Designing a minibinder against a flowering plant globin domain

A phenylalanine presents its aromatic ring from a helix of the target, a globin family profile domain-containing protein from flowering plants (Mesangiospermae). Around it lie hydrophobic side chains, charged groups and the start of the target's own chain. The binder is a 67-residue miniprotein with two helices joined by a loop. Every structure and outcome described here is computed, and none has been measured.

Target sequence: MQSIQEKASEWSGVAAADAFAIDDGNIFEALGGTPQPFVDLSTNFYTRVYEDEEEWFREIFAGSKKEDAIQNQYEFLVQRMGGPPLFSQRRGHPALIARHRPFPVTHQAAERWLHHMQQALNTTASIDADSKTKMLNFFRHTAYFLVAGNEMTRQQSQGVTCKHATSKPAE

Starting binder: QSKEEVIKFLQKILEIIKKILKFLYKYKEENAGKGDEEIMEKVVGIIEYLEYLAMDVERLIRRYRNQ

Predicted complex (target, then binder):
């Protein structure tokens, strides 16, 4: 039987070593040691997401205010990329949050999410090309980790749940 | 405790988590479509949680090695 981690590597096309190359150094420090590049990235990303023409995709995010989604993401990214623990100080352990995410994550939603993230990265000039590559590999692998976990959970549930997700794709 | 001792401790924790995961995946495979659906739902939830925890332990090991 294939694990969630093994499915994430297979479905994303990103090996674990490449997905976690973000940990080889300190991207937060490489980008100047302030949250601002991540604030800019998350702002660019959620501007695209909340303005997406497809209602089915926007509805995934309807349970959250845009400003709160931006803050949650950049605090997570600052912490994840080697900066201060902004997310943990406010939100608690990310794995527990992911466990209580009832929201369906499909291959189609993941690819659309990743398209917006790639475009947001491309338009965030304060992030250098090497950091962009490592971050995109991490996002792609993580998105499919969430798809694999959701698929396993859906197979056990009694069909539709209305508890959607304020889940954070970048966890 | 030295950095090497912390890494070895974390590696042992990771090994235990992976053994538990192997057991739970085997249970799921052997009992899929049979028995108590409530128990199976909890097993799947535990699998997902432990997969996240294993990833976090691996991240800590990498961070300690890179210090």

Each candidate alters the binder and is compared with the current lead, initially the starting design.

1. E51D shortens a glutamate in the binder's second helix that lies against the target's Ile4 and Phe145 and hydrogen bonds to the Ile4 backbone. The modelled interface deteriorates sharply, and no reliable binding arrangement emerges. Aspartate keeps the charge, so reduced reach may be the problem in this starting pose.

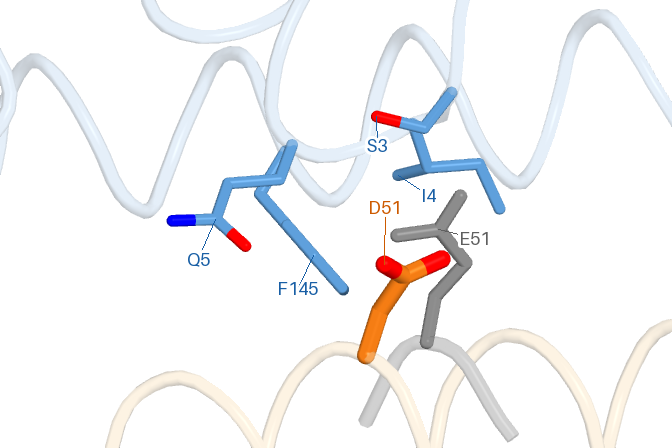
E51D near the target's Ile4 and Phe145, with the old side chain gray, the new one orange and target residues blue. In every panel, a dashed line is a polar contact in that particular model; some don't hold up in repeat predictions, and the text doesn't count them.

2. K28I+G35I replaces a first-helix lysine resting on the target's Met152 and a loop glycine with no stable partner. The modelled interface improves, and this becomes the current lead. The binder shifts: Ile28 meets the target's Met1 and Gln156, while loop residues Gly33 and Ile35 form backbone hydrogen bonds with the target's Gln156 and Gln158. These gains apparently outweigh Glu51's lost hold on the target's Ile4, though neither change can be credited alone.

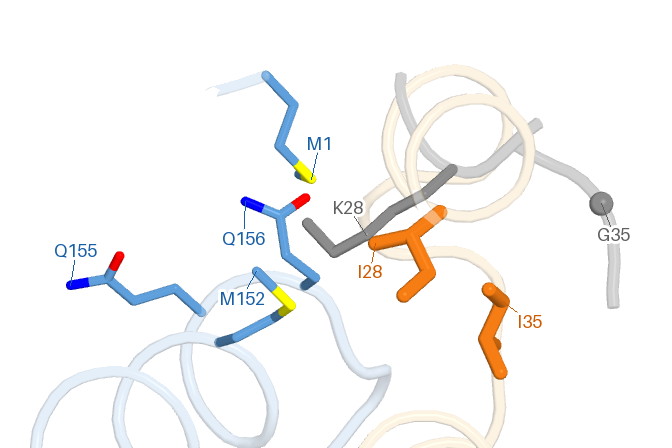
K28I+G35I with the target's Met1, Met152, Gln155 and Gln156.

3. E37Q+G45D alters two second-helix residues: Glu37 touches the target's Ser157, and Gly45 only grazes its Arg99. Here the modelled interface improves, and both changes are carried forward. Gln37 hydrogen bonds to the backbone of the target's Thr153, Asp45 forms a salt bridge with its Arg101, and the pose shifts so that the binder loop bonds to its Gln155. The new polar pairings probably help anchor the helix.

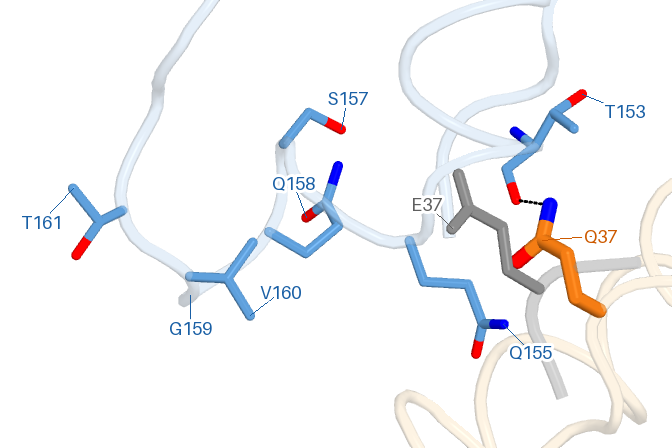
E37Q near the target's Thr153, Gln155 and Ser157.

4. R59F removes a second-helix arginine that forms a salt bridge with the target's Asp23. The modelled interface deteriorates. Phe59 still touches Asp23, but a large nonpolar ring may be a poor neighbor for a carboxylate.

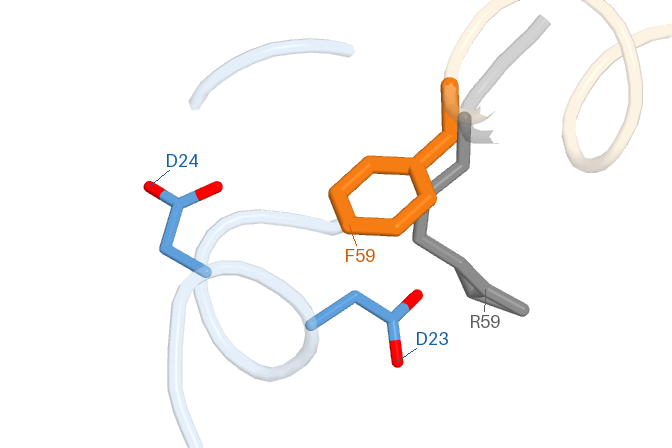
R59F beside the target's Asp23 and Asp24.

5. A32E+R59F combines the same replacement of the salt-bridging arginine with a change at loop residue Ala32, which brushes the target's Gln155. Again the modelled interface deteriorates. Glu32 finds no firm partner, and the binder's Tyr52 leaves the target's Phe20. The added acid seems unable to compensate for Phe59.

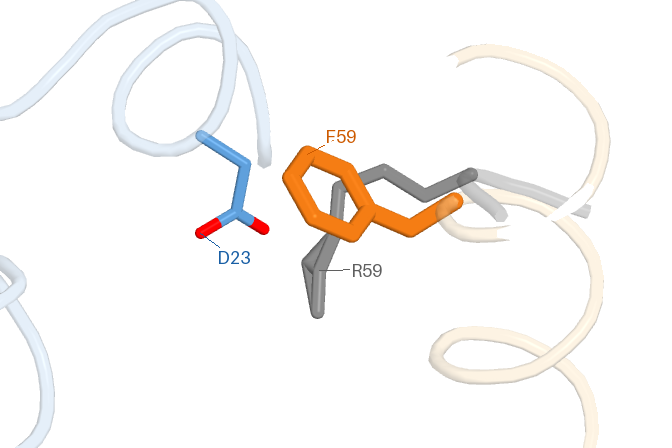
R59F beside the target's Asp23.

6. L53A trims a second-helix leucine that has no lasting contact with the target. The modelled interface deteriorates. Ala53 makes no contact either, but the binder's Glu48 and Tyr52 lose packing against the target's Leu96 and Phe20, respectively. The leucine may support the binder's own fold and so position its neighbors.

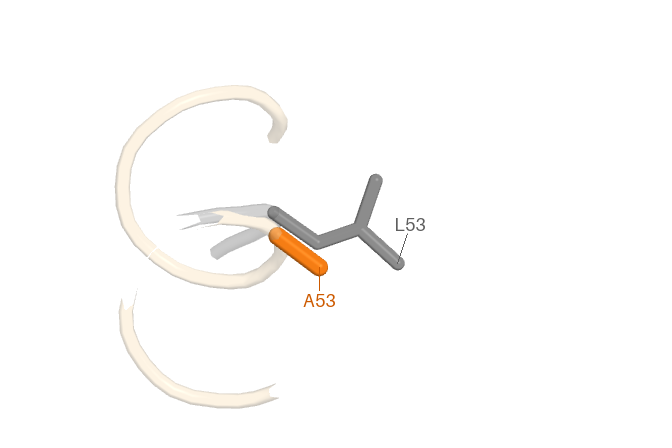
L53A, with no target residue close enough to draw.

7. K34G removes a loop side chain that only skims the target's Gln155. The modelled interface is essentially unchanged, and the current lead stays. Gly34 remains at the margin, while the binder's Gln37 gains a hydrogen bond to that glutamine. The lysine appears to contribute little.

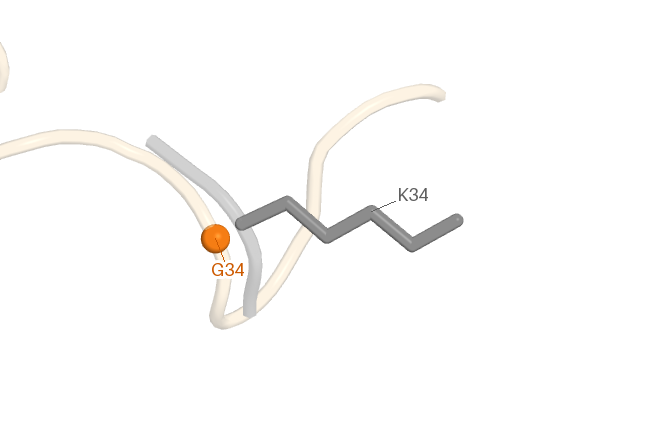
K34G, with no target residue near enough to be shown.

8. Y25I+Y49H changes two tyrosines. Tyr25, in the first helix, packs against the target's Met1, Ser3 and Met152 and hydrogen bonds to its Ile4 backbone; Tyr49, in the second, touches its His93. The modelled interface deteriorates greatly. Both replacements keep their packing partners, but Ile25 cannot make the hydrogen bond, and the binder's Ile28 and Glu29 lose contacts with the target's Met1. The missing hydroxyl is a plausible cause, although His49 may share responsibility.

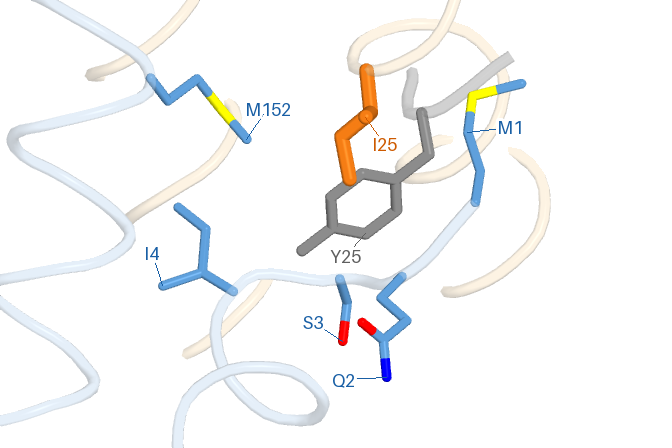
Y25I with the target's Met1, Ser3, Ile4 and Met152.

9. E48V replaces a second-helix glutamate that nestles among the target's Ala95, Leu96, Ile97 and Phe145, hydrogen bonding to the backbone of Leu96 and Ile97. A steep deterioration of the modelled interface follows. Val48 touches the target's Arg99 and Phe145, the pose moves, and the binder loop releases the target's Gln155. A carboxylate can accept hydrogen bonds from backbone amides, an anchoring role that valine presumably leaves vacant.

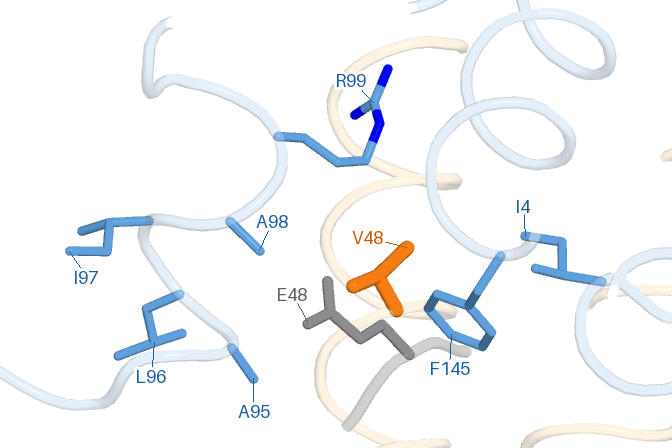
E48V among the target's Ala95, Leu96, Ile97 and Phe145.

10. Y25S+D45Y exchanges the tyrosine lying against the start of the target's chain and the aspartate paired with its Arg101. The modelled interface deteriorates severely, leaving no dependable pose. Serine probably lacks tyrosine's reach, and Tyr45 cannot form a salt bridge, but the two effects are inseparable here.

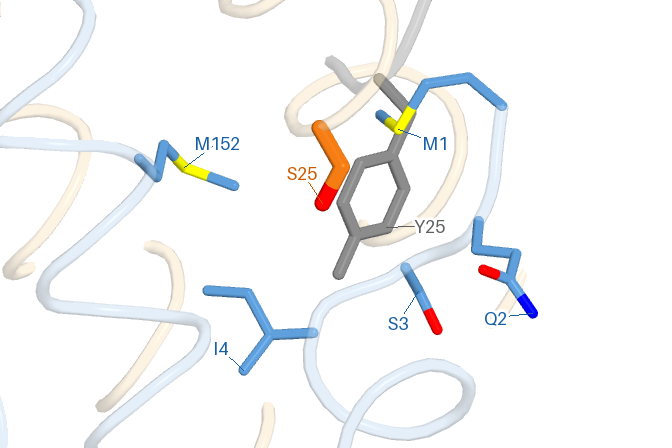
Y25S near the target's Met1, Ser3, Ile4 and Met152.

11. I35N puts a polar side chain on a loop residue whose backbone hydrogen bonds to the target's Gln155. The modelled interface deteriorates markedly. Asn35 holds no stable contact, and the binder's Met40 comes away from the target's Thr153 and Gln155. Since the lost bond belonged to the backbone, isoleucine probably acts by shaping the loop.

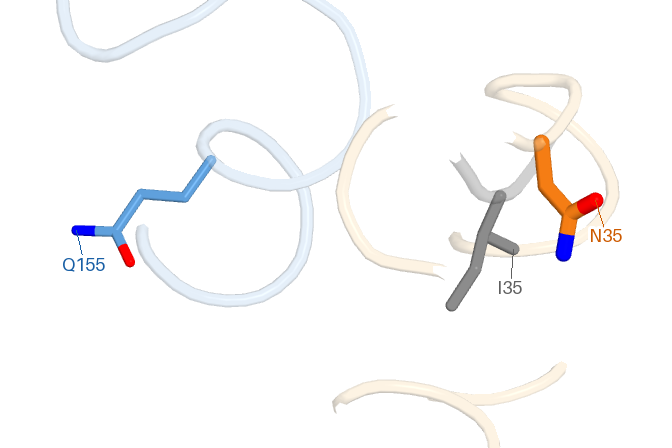
I35N beside the target's Gln155.

12. G33T+M40W enlarges a loop glycine bonded through its backbone to the target's Gln155, and a second-helix methionine resting on the target's Met152, Thr153 and Gln155. The result is a large deterioration of the modelled interface. Trp40 hydrogen bonds to the target backbone at Met152 and Thr153, but Thr33 loses contact and Ile35 switches to the target's Gln156. Added bulk at either position may displace the loop.

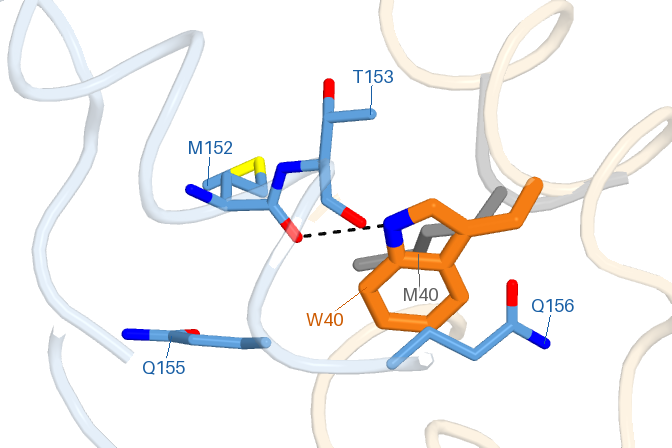
M40W with the target's Met152, Thr153, Gln155 and Gln156.

13. V44Y+E48K alters a second-helix valine fitted against the target's Ile97, Met152 and Thr153, along with the glutamate bonded to the target's Leu96 and Ile97 backbone. The modelled interface deteriorates drastically. In a shifted pose, Tyr44 meets the target's Met1, Met152 and Gln156, and Lys48 its Ile4 and Gly149. Lysine cannot accept the glutamate's hydrogen bonds, and tyrosine may be too large for valine's place.

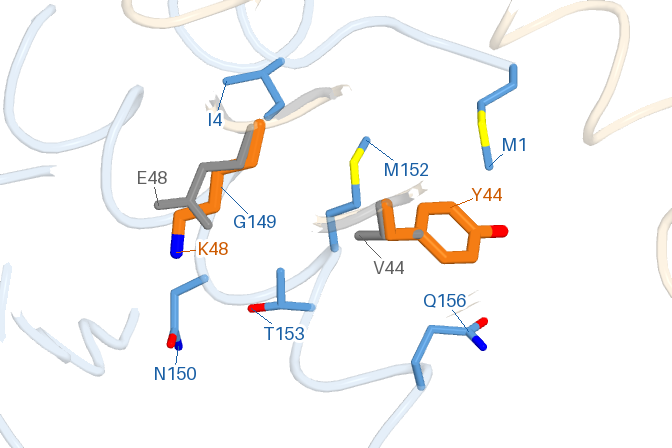
V44Y+E48K, with the old binder laid onto the new pose, near the target's Met1, Ile4, Gly149 and Met152.

14. Y25F+D45E removes the hydroxyl that bonds to the target's Ile4 and lengthens the acid paired with its Arg101. The modelled interface deteriorates sharply. Phe25 keeps the packing without the hydrogen bond, Glu45 loses the salt bridge, and the binder shifts. Even conservative changes can evidently upset polar geometry, though their separate costs are unknown.

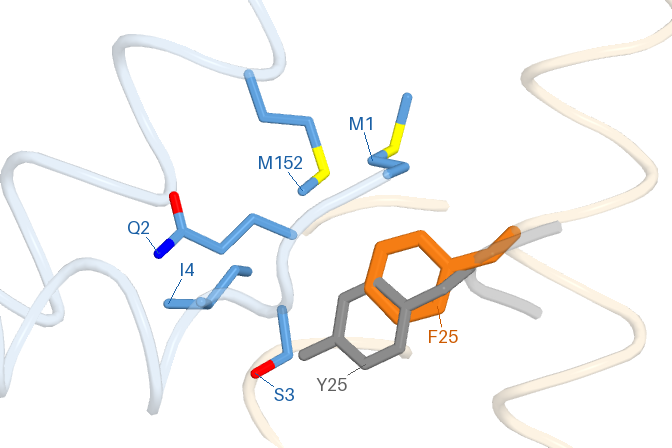
Y25F against the target's Met1, Ser3, Ile4 and Met152.

15. Y25M+V44S replaces the tyrosine bonded to the target's Ile4 and the valine touching its Ile97, Met152 and Thr153. Once more, the modelled interface deteriorates greatly. The pose moves, with Met25 packing on the target's Met1, Ile4 and Met152 and Ser44 hydrogen bonding to its Arg101. That bond seems a poor exchange for tyrosine's hydroxyl and valine's nonpolar surface.

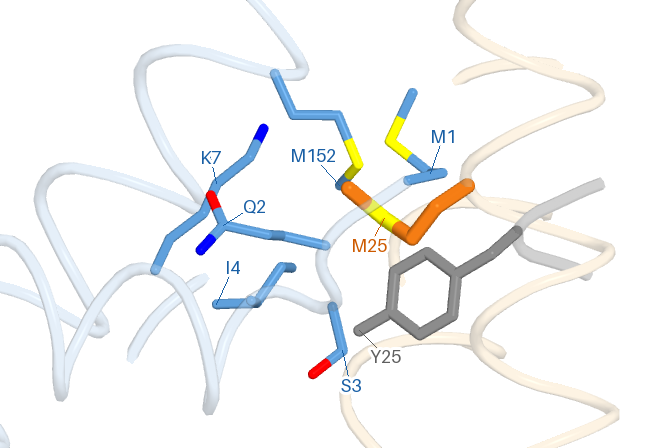
Y25M near the target's Met1, Ile4 and Met152.

16. R59L returns to the arginine paired with the target's Asp23. The modelled interface holds about level, and the current lead is retained. Leu59 touches Asp23, while the binder's Arg63 gains a hydrogen bond to that residue's backbone. The salt bridge thus appears dispensable, suggesting that phenylalanine's earlier cost came from its size or shape.

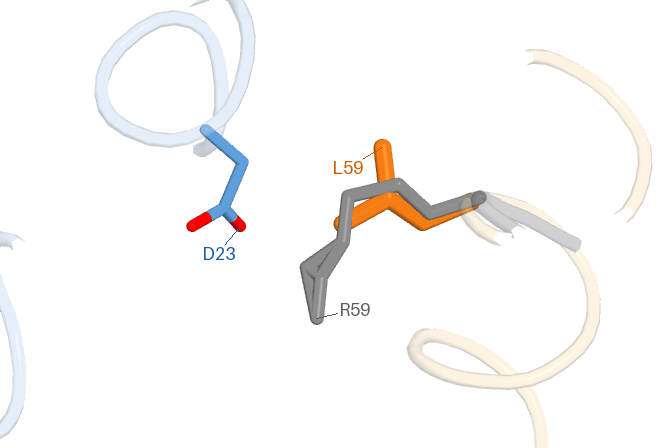
R59L beside the target's Asp23.

17. V44A shrinks the valine set against the target's Ile97, Met152 and Thr153. The modelled interface deteriorates steeply. Ala44 scarcely reaches these residues, and the binder loop slips from the target's Gln155 to Gln156. This single change suggests that valine's bulk helps seat the helix.

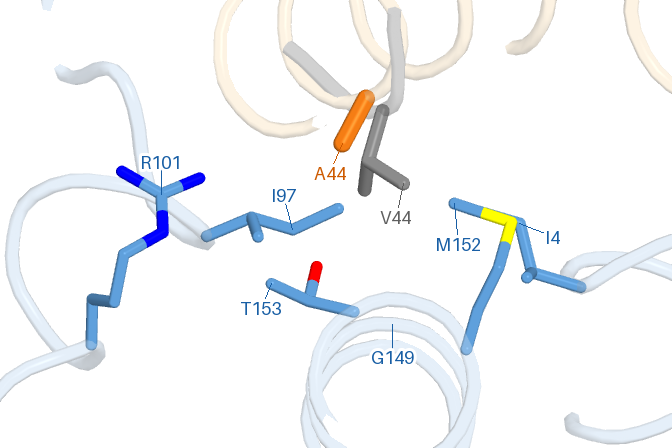
V44A among the target's Ile97, Arg101, Met152 and Thr153.

18. D45A removes the carboxylate paired with the target's Arg101. The modelled interface deteriorates. Ala45 rests on the target's Arg99, which now forms a salt bridge with the binder's Glu48, while Val44 loses the target's Ile97. The original charge pair probably helps keep the helix aligned.

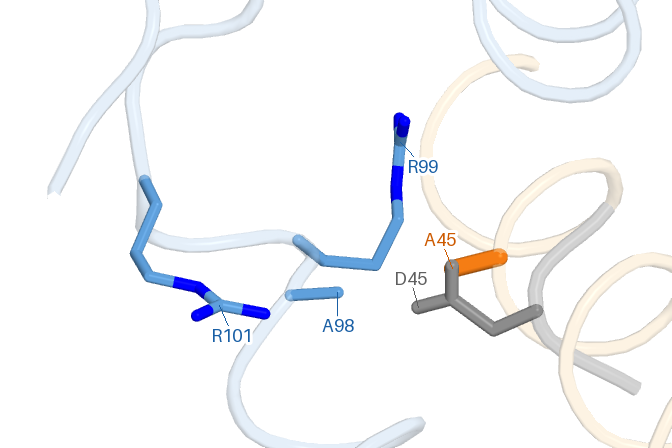
D45A near the target's Ala98, Arg99 and Arg101.

19. M55V shortens a second-helix methionine lying on the target's Phe20. The modelled interface improves, making this the current lead. Val55 preserves that contact, and the binder's Glu51 gains packing against the target's Phe145. A compact side chain may let the helix settle closer.

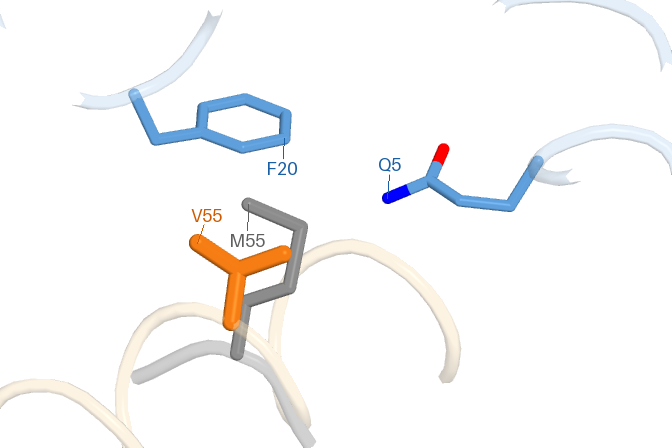
M55V with the target's Gln5 and Phe20.

Candidate 19 is the best design overall, carrying K28I+G35I+E37Q+G45D+M55V. Its modelled interface is greatly improved over the start and is predicted with confidence.

Final binder: QSKEEVIKFLQKILEIIKKILKFLYKYIEENAGKIDQEIMEKVVDIIEYLEYLAVDVERLIRRYRNQ

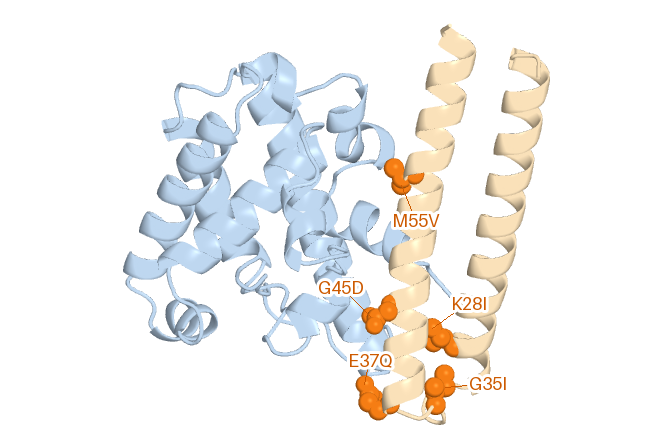
The final complex, with the target pale blue, the binder pale orange and side chains that differ from the start as orange spheres.

Against this target, the predictions favor a second helix that combines well-placed acids with compact hydrophobic residues. Glu48 bonds to the target's Leu96 and Ile97 backbone, Asp45 pairs with its Arg101, and Val44 fits against its Ile97, Met152 and Thr153. Further along, Glu51, Tyr52 and Val55 cover the target's Phe145 and Phe20.

On the first helix, the predictions favor Tyr25, offering both packing and a hydrogen bond to the target's Ile4, although it was only ever changed alongside another residue. Ile28 adds nonpolar contact with the target's Met1 and Met152. In and just after the loop, Gly33 and Ile35 hold the target's Gln155, while Gln37 and Met40 meet its Thr153.

The models argue against shrinking Val44, Glu51 or Leu53, removing the acid at binder position 45 or 48, and placing asparagine at 35 or phenylalanine at 59. They tolerate glycine at 34 and leucine at 59.